A glutamate flanked by leucines sits on a helical face of RamA, a transcriptional activator from Pseudomonadota, and marks the site addressed here by a 115-residue nanobody. Every complex described is a computed model, and every binding outcome is a prediction rather than a measurement.

Target sequence: MASANGCFYSTKGEPGALYRERKLLLAARDLRDTDQRVYDICLKYGFDSQQTFTRVFTRTFNQPPGAYRKENHSRAH

Starting nanobody: QLQLVESGGGLVQAGGSMRLSCAASRNIIFPYMGWHRQAPGKQRELVAKIFLGTPDYADSVKGRFTISRDNTKNTVYLQMNSLKVEDTAVYYCAAISATTGASYWGQGTQVTVSS

The predicted pose of the binder on its target:
């Protein structure tokens, strides 16, 4: 989360705003950039369950996390 | 340091139109760009967003407001038509960085709708 800076950031509106979007984007990055297991990424970002994570991720990215990794990362699984 | 710069706010009569712009100071990828607003005495609320290419709107603005973006310029726009006094607020641009997941907010631009 970007905290207050000298340019143009407001902390009043949105410490928790965009939270789900941020978590999904970071999870996708970790799927691309690391070998962390899908389960561990789910826990890292505080999703309630792997089932919930998979459903929300699939709706957002149009494929499940495992398939997303297979298509978008620098390593084979 | 990344900055979001809003422009286009001001005073407009009810029933009128206004277009807001928000440009990012760096050419990086933003999977999220959107507009939020805060009226006096109220909490900041989502107005419109584009997330992974899909636009979405608050119910109170559907059919009147249109969000669009130019990815080549890292600029997001909010076209506001059929403005109502209730739309009076400070409008904030928001973006999320692909690389870090950090969220960024602009300084806000005042939109005042007079009847």
């Amino acid at each position: 989360m970007a905290s207050a800076n000298g340019c143009f950031y407001s902390t009043k509106g949105e410490p928790g705003a965009l939270y789900r979007e941020r978590k999904l984007l970071l999870a996708a990055r970790d799927l691309r950039d690391t070998d962390q297991r899908v389960y561990d990424i789910c826990l890292k970002y505080g999703f309630d369950s792997q089932q919930t994570f998979t459903r929300v991720f699939t709706r957002t990215f149009n494929q499940p996390p495992g398939a997303y990794r297979k298509e978008n990362h620098s390593r084979a699984h | 340091q990344l900055q979001l710069v809003e422009s286009g706010g001001g005073l407009v009569q009810a029933g009128g139109s206004m277009r807001l712009s928000c440009a990012a100071s760096r050419n990086i990828i933003f999977p999220y760009m959107g507009w939020h607003r805060q009226a006096p005495g109220k909490q900041r609320e989502l107005v419109a967003k584009i997330f992974l290419g899909t636009p979405d709107y608050a119910d109170s603005v559907k059919g009147r407001f249109t969000i669009s973006r130019d990815n080549t310029k890292n600029t997001v726009y909010l076209q506001m038509n059929s403005l109502k006094v209730e739309d009076t607020a400070v409008y904030y641009c928001a973006a999320i960085s692909a690389t870090t997941g950090a969220s960024y907010w602009g300084q806000g631009t005042q939109v005042t709708v007079s009847s």

Numbering is sequential along each chain. In the starting model, target E21 forms a salt bridge with binder K49 and is also contacted by binder Y32, F51 and I96. Around it lie target L18, R22 and L25, with R29, T60 and F61 extending the site. Each mutant is made from, and compared with, the best design so far, called the incumbent.

## Mutant 1: F51E

When F51E is introduced, the complex with the target is predicted to be weaker. In the incumbent, F51 of CDR2 rests against target E21, L25 and T60, whereas the mutant cannot be placed reliably. Losing the nonpolar ring and bringing a negative charge near target E21 are both plausible causes. F51 is retained.

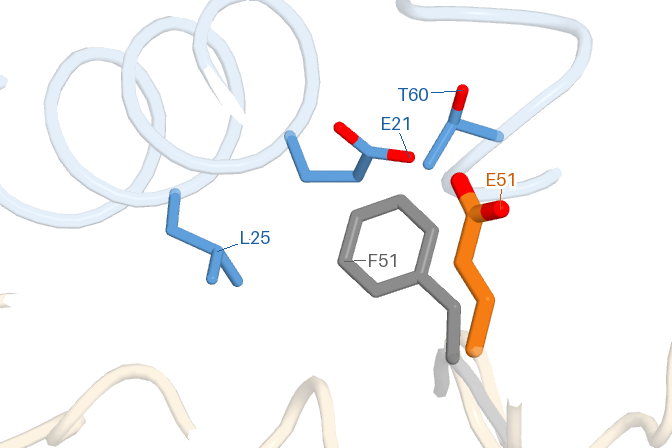
F51E is overlaid on the incumbent's pose, with the old side chain in gray, the new one in orange and target E21, L25 and T60 in blue. Here and below, any dashes link polar atoms that lie close in one sampled model; the text goes by what most predictions agree on, which may be fewer bonds.

## Mutant 2: F51H

In silico, the F51H mutant's affinity declines relative to the incumbent. The model gives no dependable binding orientation. Histidine keeps a flat ring but is smaller and more polar than phenylalanine, so it probably suits the surface formed by target E21, L25 and T60 less well. The mutation is discarded.

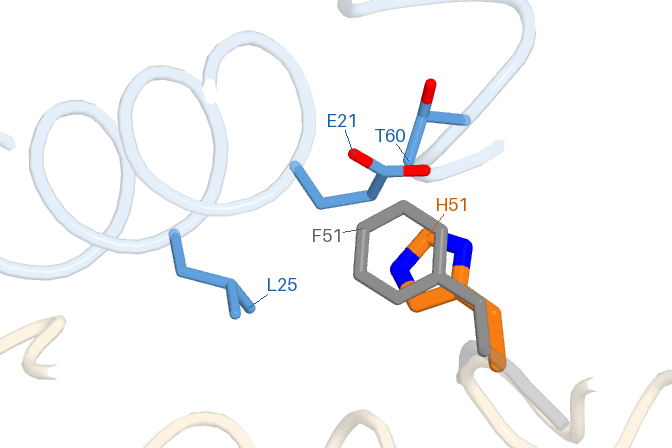
F51H is overlaid on the incumbent's pose beside target E21, L25 and T60.

## Mutant 3: Y32R

For Y32R, the predicted outcome is a loss of affinity. Y32 of CDR1 lies against target L18 and E21. Arginine could in principle pair with the glutamate, but no convincing complex emerges, suggesting that a flexible cation is a poor substitute for a ring beside the leucine. Y32 stays.

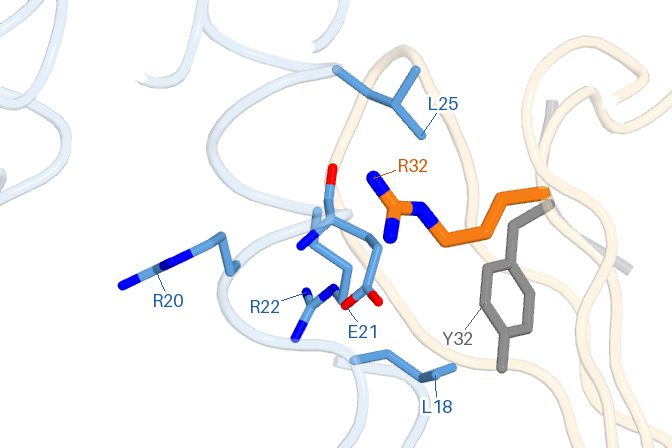
Y32R is superimposed on the incumbent's pose near target L18, E21, R22 and L25.

## Mutant 4: P31W/I96W

When P31W/I96W is introduced, the modelled complex is weaker. P31 of CDR1 normally touches target L25, while I96 of CDR3 nestles among target L18, E21, R22 and L25. The double mutant has no well-defined placement. The bulky indoles may crowd the helix, although neither mutation can be blamed individually, and both are dropped.

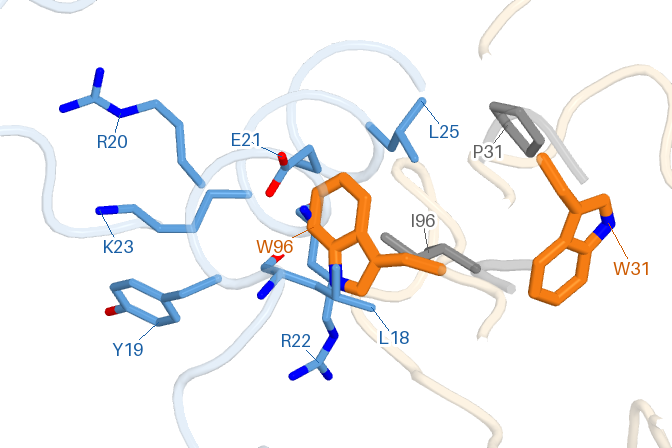
P31W/I96W is overlaid on the incumbent's pose near target L18, E21, R22 and L25.

## Mutant 5: Y32T/G101E

The computed affinity of Y32T/G101E falls below that of the incumbent. Threonine removes the ring that covers target L18 and E21. Glutamate adds a charged side chain in CDR3, where the G101 backbone hydrogen-bonds to target R22. The mutant's pose is uncertain and the two effects cannot be separated. Neither mutation is kept.

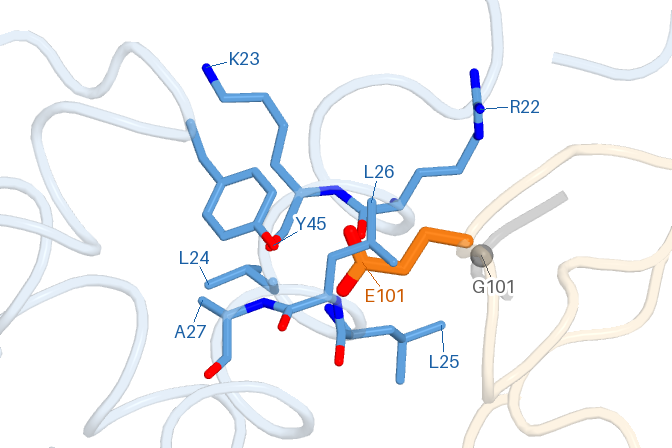
G101E is overlaid on the incumbent's pose near target R22, L25 and L26.

## Mutant 6: Y32M

For Y32M, the prediction is a loss of affinity. Methionine is hydrophobic but lacks the rigid, flat face that tyrosine presents to target L18 and E21. No trustworthy pose is obtained, so a preference for that shape is only an inference. The starting design remains the incumbent.

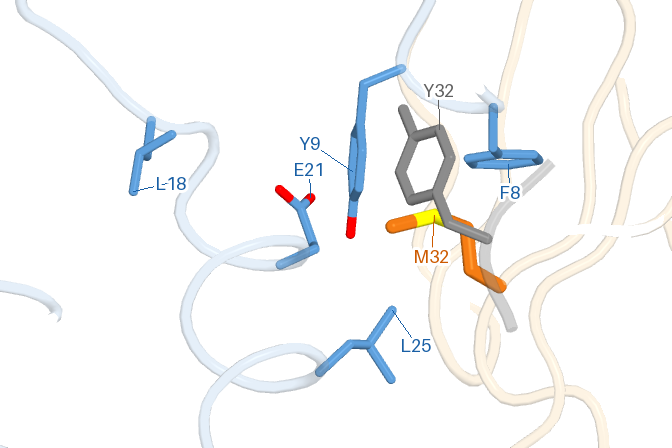
Y32M is shown with target residues including L18, E21 and L25.

## Mutant 7: S103I

When S103I is introduced, the complex is predicted to be tighter. Serine at this CDR3 position only grazes target L18 and R22, whereas isoleucine packs against both. The larger branched side chain probably buries more of the leucine and of the arginine's aliphatic stem. The nanobody shifts and its I96 loses contact with target E21, but the balance is favorable. S103I is carried forward.

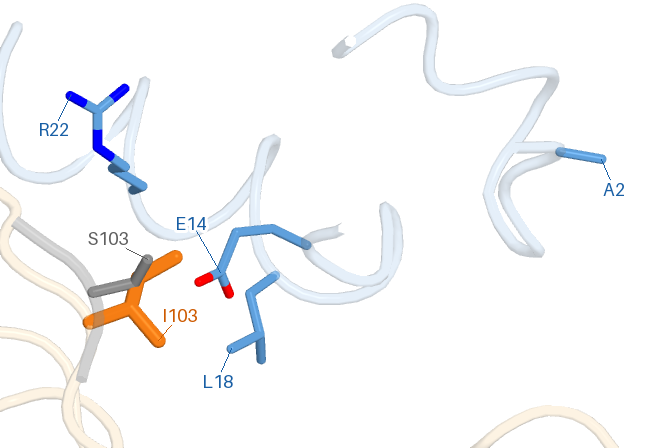
S103I is shown with target A2, E14, L18 and R22.

## Mutant 8: Y32W

In silico, the Y32W mutant's affinity declines relative to the S103I incumbent. Tryptophan preserves the packing against target L18 and E21 and adds a hydrogen bond to E21. The pose moves, and binder K49 gains packing against the same glutamate. These apparently favorable contacts do not explain the decline. The incumbent is unchanged.

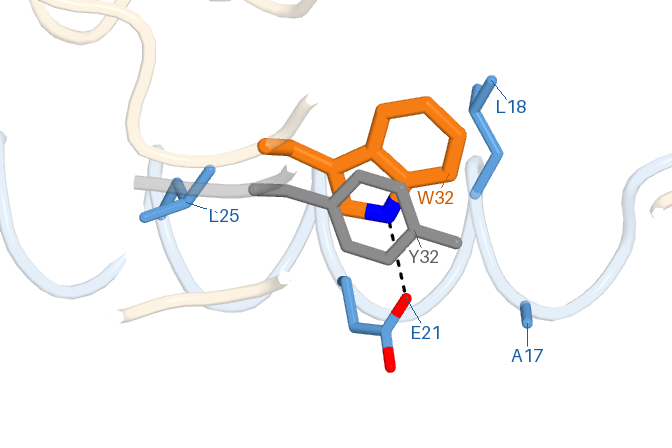
Y32W is shown with target A17, L18, E21 and L25.

## Mutant 9: Y32F

For Y32F, the predicted outcome is a loss of affinity. Phenylalanine meets target L18 and E21 as tyrosine does, although the pose changes. The missing hydroxyl may matter beside an acidic residue, but the modelled contacts offer no clear explanation. Tyrosine is kept.

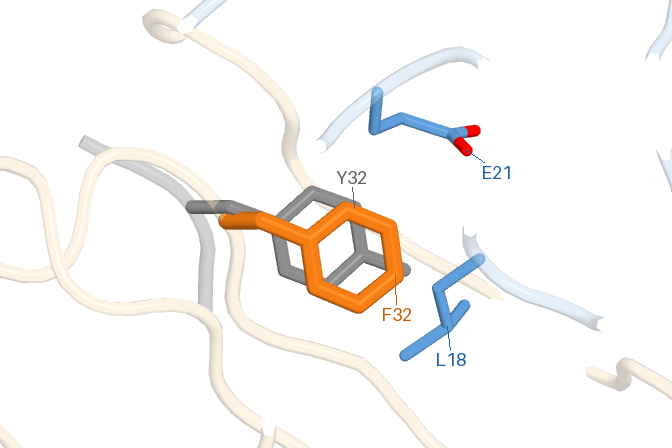
Y32F is shown with target L18 and E21.

## Mutant 10: I29N/G101L

When I29N/G101L is introduced, the modelled complex is tighter. Binder L101 keeps the backbone hydrogen bond to target R22 and adds side-chain packing against target L25, L26 and R29, which glycine cannot supply. Position 29 of CDR1 makes no persistent target contact as either residue.

As the pose adjusts, framework H36 reaches target P15, and binder T99 loses its backbone hydrogen bond to target R29. The new leucine packing is the likelier source of the gain, but this pair does not isolate it. Both mutations join S103I in the incumbent.

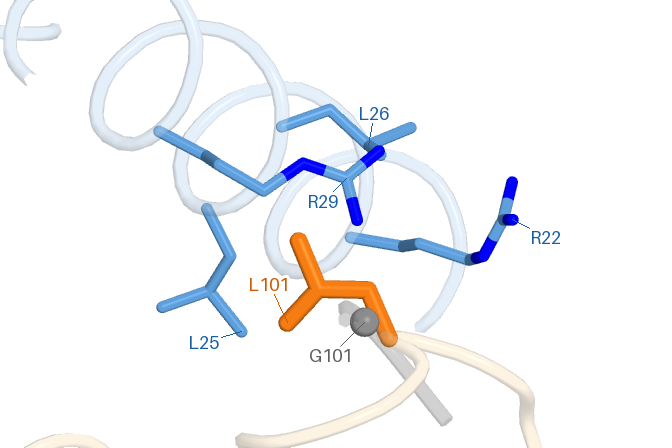
G101L is shown with target R22, L25, L26 and R29.

## Mutant 11: K49I

The computed affinity of K49I falls far below that of the incumbent. K49 of CDR2 both lies against target E21 and forms a salt bridge with it. Isoleucine is shorter and uncharged, and the mutant finds no reliable pose. The charge pair probably helps to position the nanobody and to compensate the glutamate as it is covered. K49 is retained.

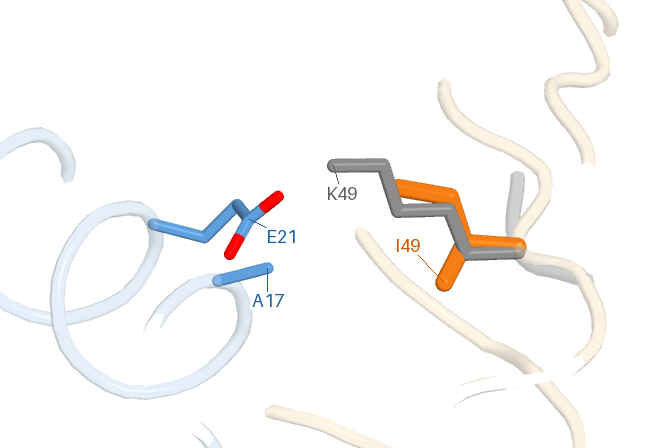
K49I is overlaid on the incumbent's pose beside target A17 and E21.

## Mutant 12: L52I

For L52I, the prediction is essentially no change in affinity. Either isomer at this CDR2 position contacts target F61, suggesting some tolerance in how the aliphatic side chain branches. Binder H36 loses its contact with target P15 at no evident net cost. The incumbent keeps L52.

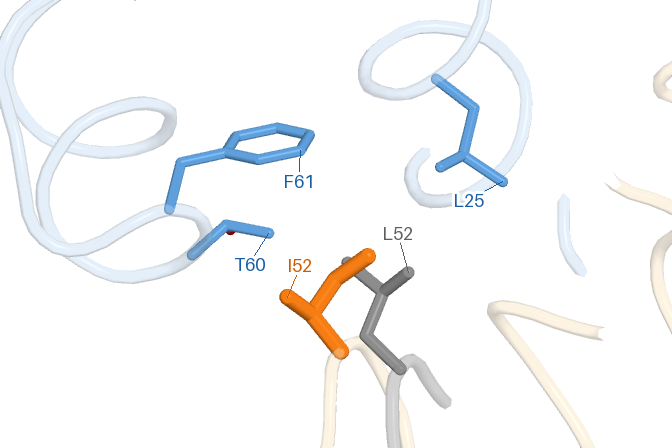
L52I is shown with target L25, T60 and F61.

## Mutant 13: Y32W

When Y32W is introduced into the present incumbent, the complex is predicted to be tighter. The indole maintains tyrosine's packing against target L18 and E21 and adds a hydrogen bond to E21, with a shift in pose.

W32 makes the same contacts in mutant 8, where predicted affinity falls, so they alone do not explain the reversal. The backgrounds differ only by I29N/G101L, which may seat the nanobody in a way that better accommodates the larger ring. Y32W is carried forward.

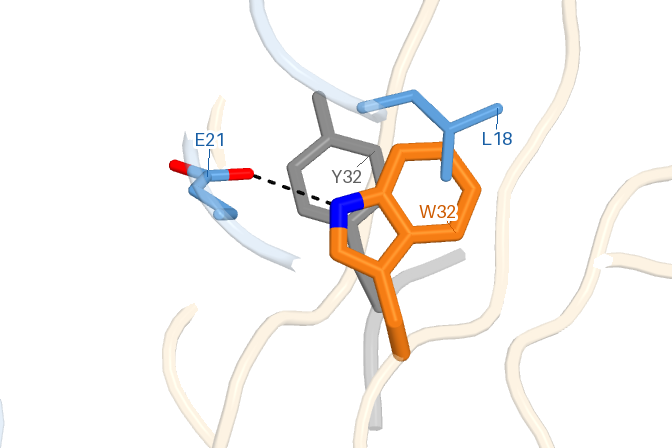
Y32W is shown with target L18 and E21.

## Mutant 14: L101S

In silico, the L101S mutant's affinity declines sharply relative to the incumbent. Serine retains the backbone hydrogen bond to target R22 and still touches target L26, but it loses target L25 and R29, and the pose shifts. This single mutation shows that the side chain matters in the model, probably by covering the nonpolar surface of the helix. L101 stays.

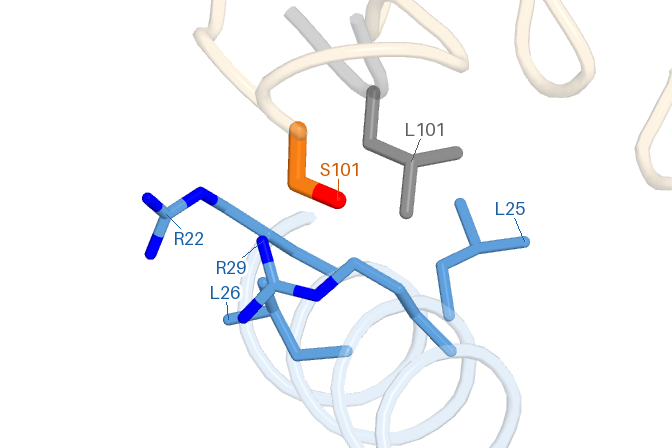
L101S is shown with target R22, L25, L26 and R29.

## Mutant 15: L101F

For L101F, the predicted affinity is about the same. Phenylalanine reproduces leucine's packing against target L25, L26 and R29, along with the backbone hydrogen bond to target R22. The patch appears to accept a large hydrophobic group, whether aliphatic or aromatic. The incumbent keeps leucine.

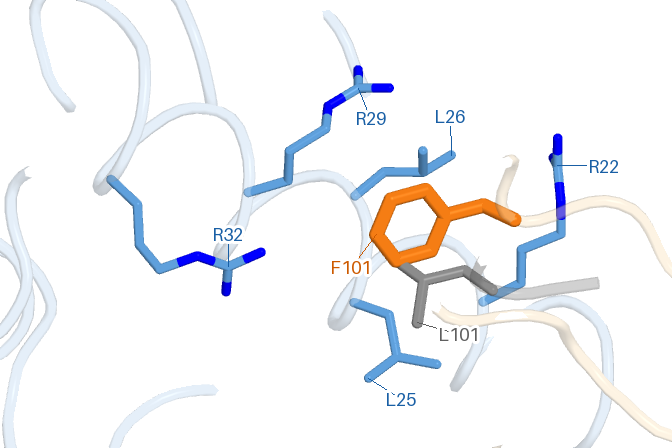
L101F is shown with target R22, L25, L26, R29 and R32.

## Mutant 16: F51Y/T99D

When F51Y/T99D is introduced, the modelled complex is weaker. Binder Y51 keeps the ring contacts with target E21, L25 and T60 and adds a hydrogen bond to the E21 backbone. In CDR3, D99 only brushes target R29, as threonine does, and forms no salt bridge. Desolvating the added polar groups may cost more than it returns, but neither mutation is isolated. Both are discarded.

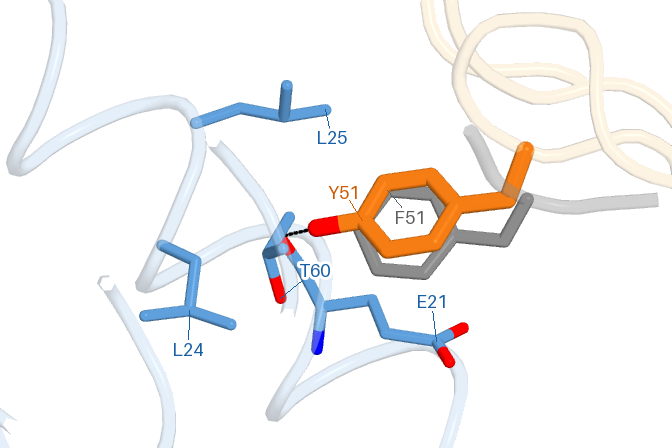
F51Y is shown with target E21, L24, L25 and T60.

## Mutant 17: I96M

The computed affinity of I96M drops far below that of the incumbent. Methionine still contacts target L18 and R22 but no longer meets target L25, and binder L101 loses its packing against target R29. The compact, β-branched isoleucine may both fit the helix surface and brace the rest of CDR3. I96 is retained.

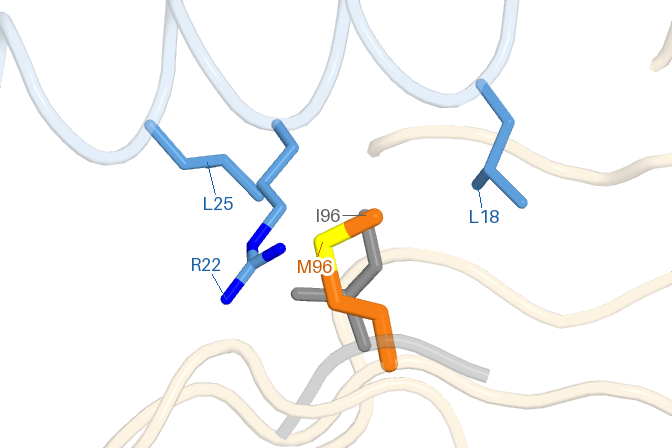
I96M is shown with target L18, R22 and L25.

## Mutant 18: F51H

For F51H in the present incumbent, the predicted outcome is a large loss of affinity. Histidine stays against target E21 but gives up phenylalanine's contacts with target L25 and T60. Together with mutant 2, this suggests that the position favors a nonpolar ring able to span these residues in either background. F51 stays.

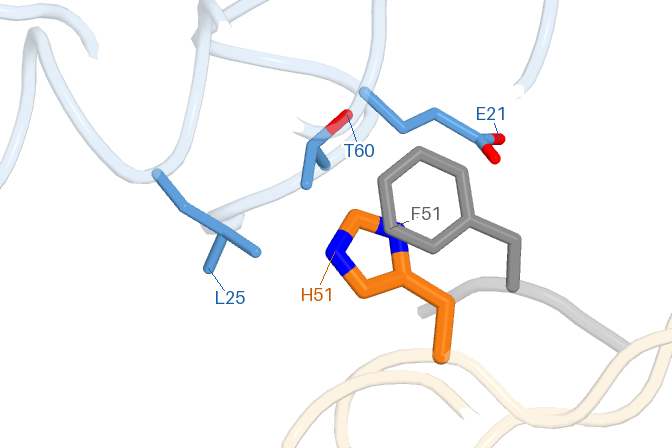
F51H is shown with target E21, L25 and T60.

## Final design

The best design is mutant 13, which carries I29N/Y32W/G101L/S103I. It is predicted to bind far better than the starting nanobody, although confidence in its modelled interface is only moderate.

Final sequence: QLQLVESGGGLVQAGGSMRLSCAASRNINFPWMGWHRQAPGKQRELVAKIFLGTPDYADSVKGRFTISRDNTKNTVYLQMNSLKVEDTAVYYCAAISATTLAIYWGQGTQVTVSS

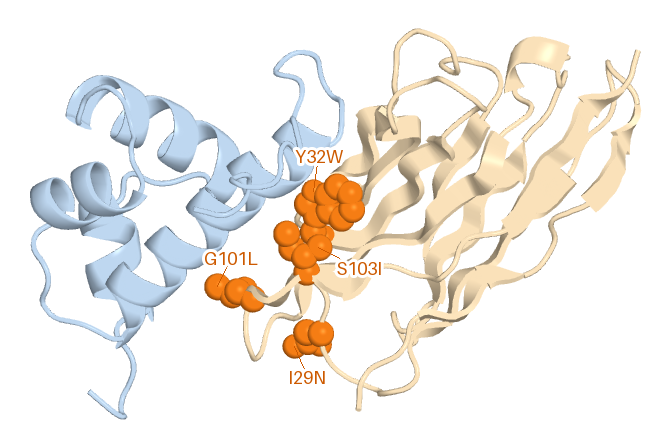
The final complex is shown with the target in pale blue, the binder in pale orange and the side chains that differ from the start as orange spheres.

## What the target wants from a binder

The predictions favor a binder that pairs with target E21 and covers the surrounding helix with hydrophobic side chains. Binder K49 supplies the countercharge, F51 spans target E21, L25 and T60, and I96 fits among target L18, R22 and L25. Binder position 32 favors an aromatic ring bearing a hydrogen-bond donor, with tryptophan surpassing tyrosine only once I29N/G101L is present.

In CDR3, the models prefer isoleucine to serine at position 103, against target L18, Y19 and R22 in the final complex. At position 101 they favor leucine or phenylalanine over the patch formed by target L25, L26 and R29, with the backbone bonded to target R22. Binder position 52 accepts leucine or isoleucine against target F61.

The predictions argue against replacing the binder's K49 with a nonpolar residue, and against glutamate or histidine at 51, methionine at 96, serine at 101, and arginine, methionine or phenylalanine at 32. An added hydrogen bond does not by itself ensure a predicted gain, and a mutation is best judged again after other changes have moved the pose.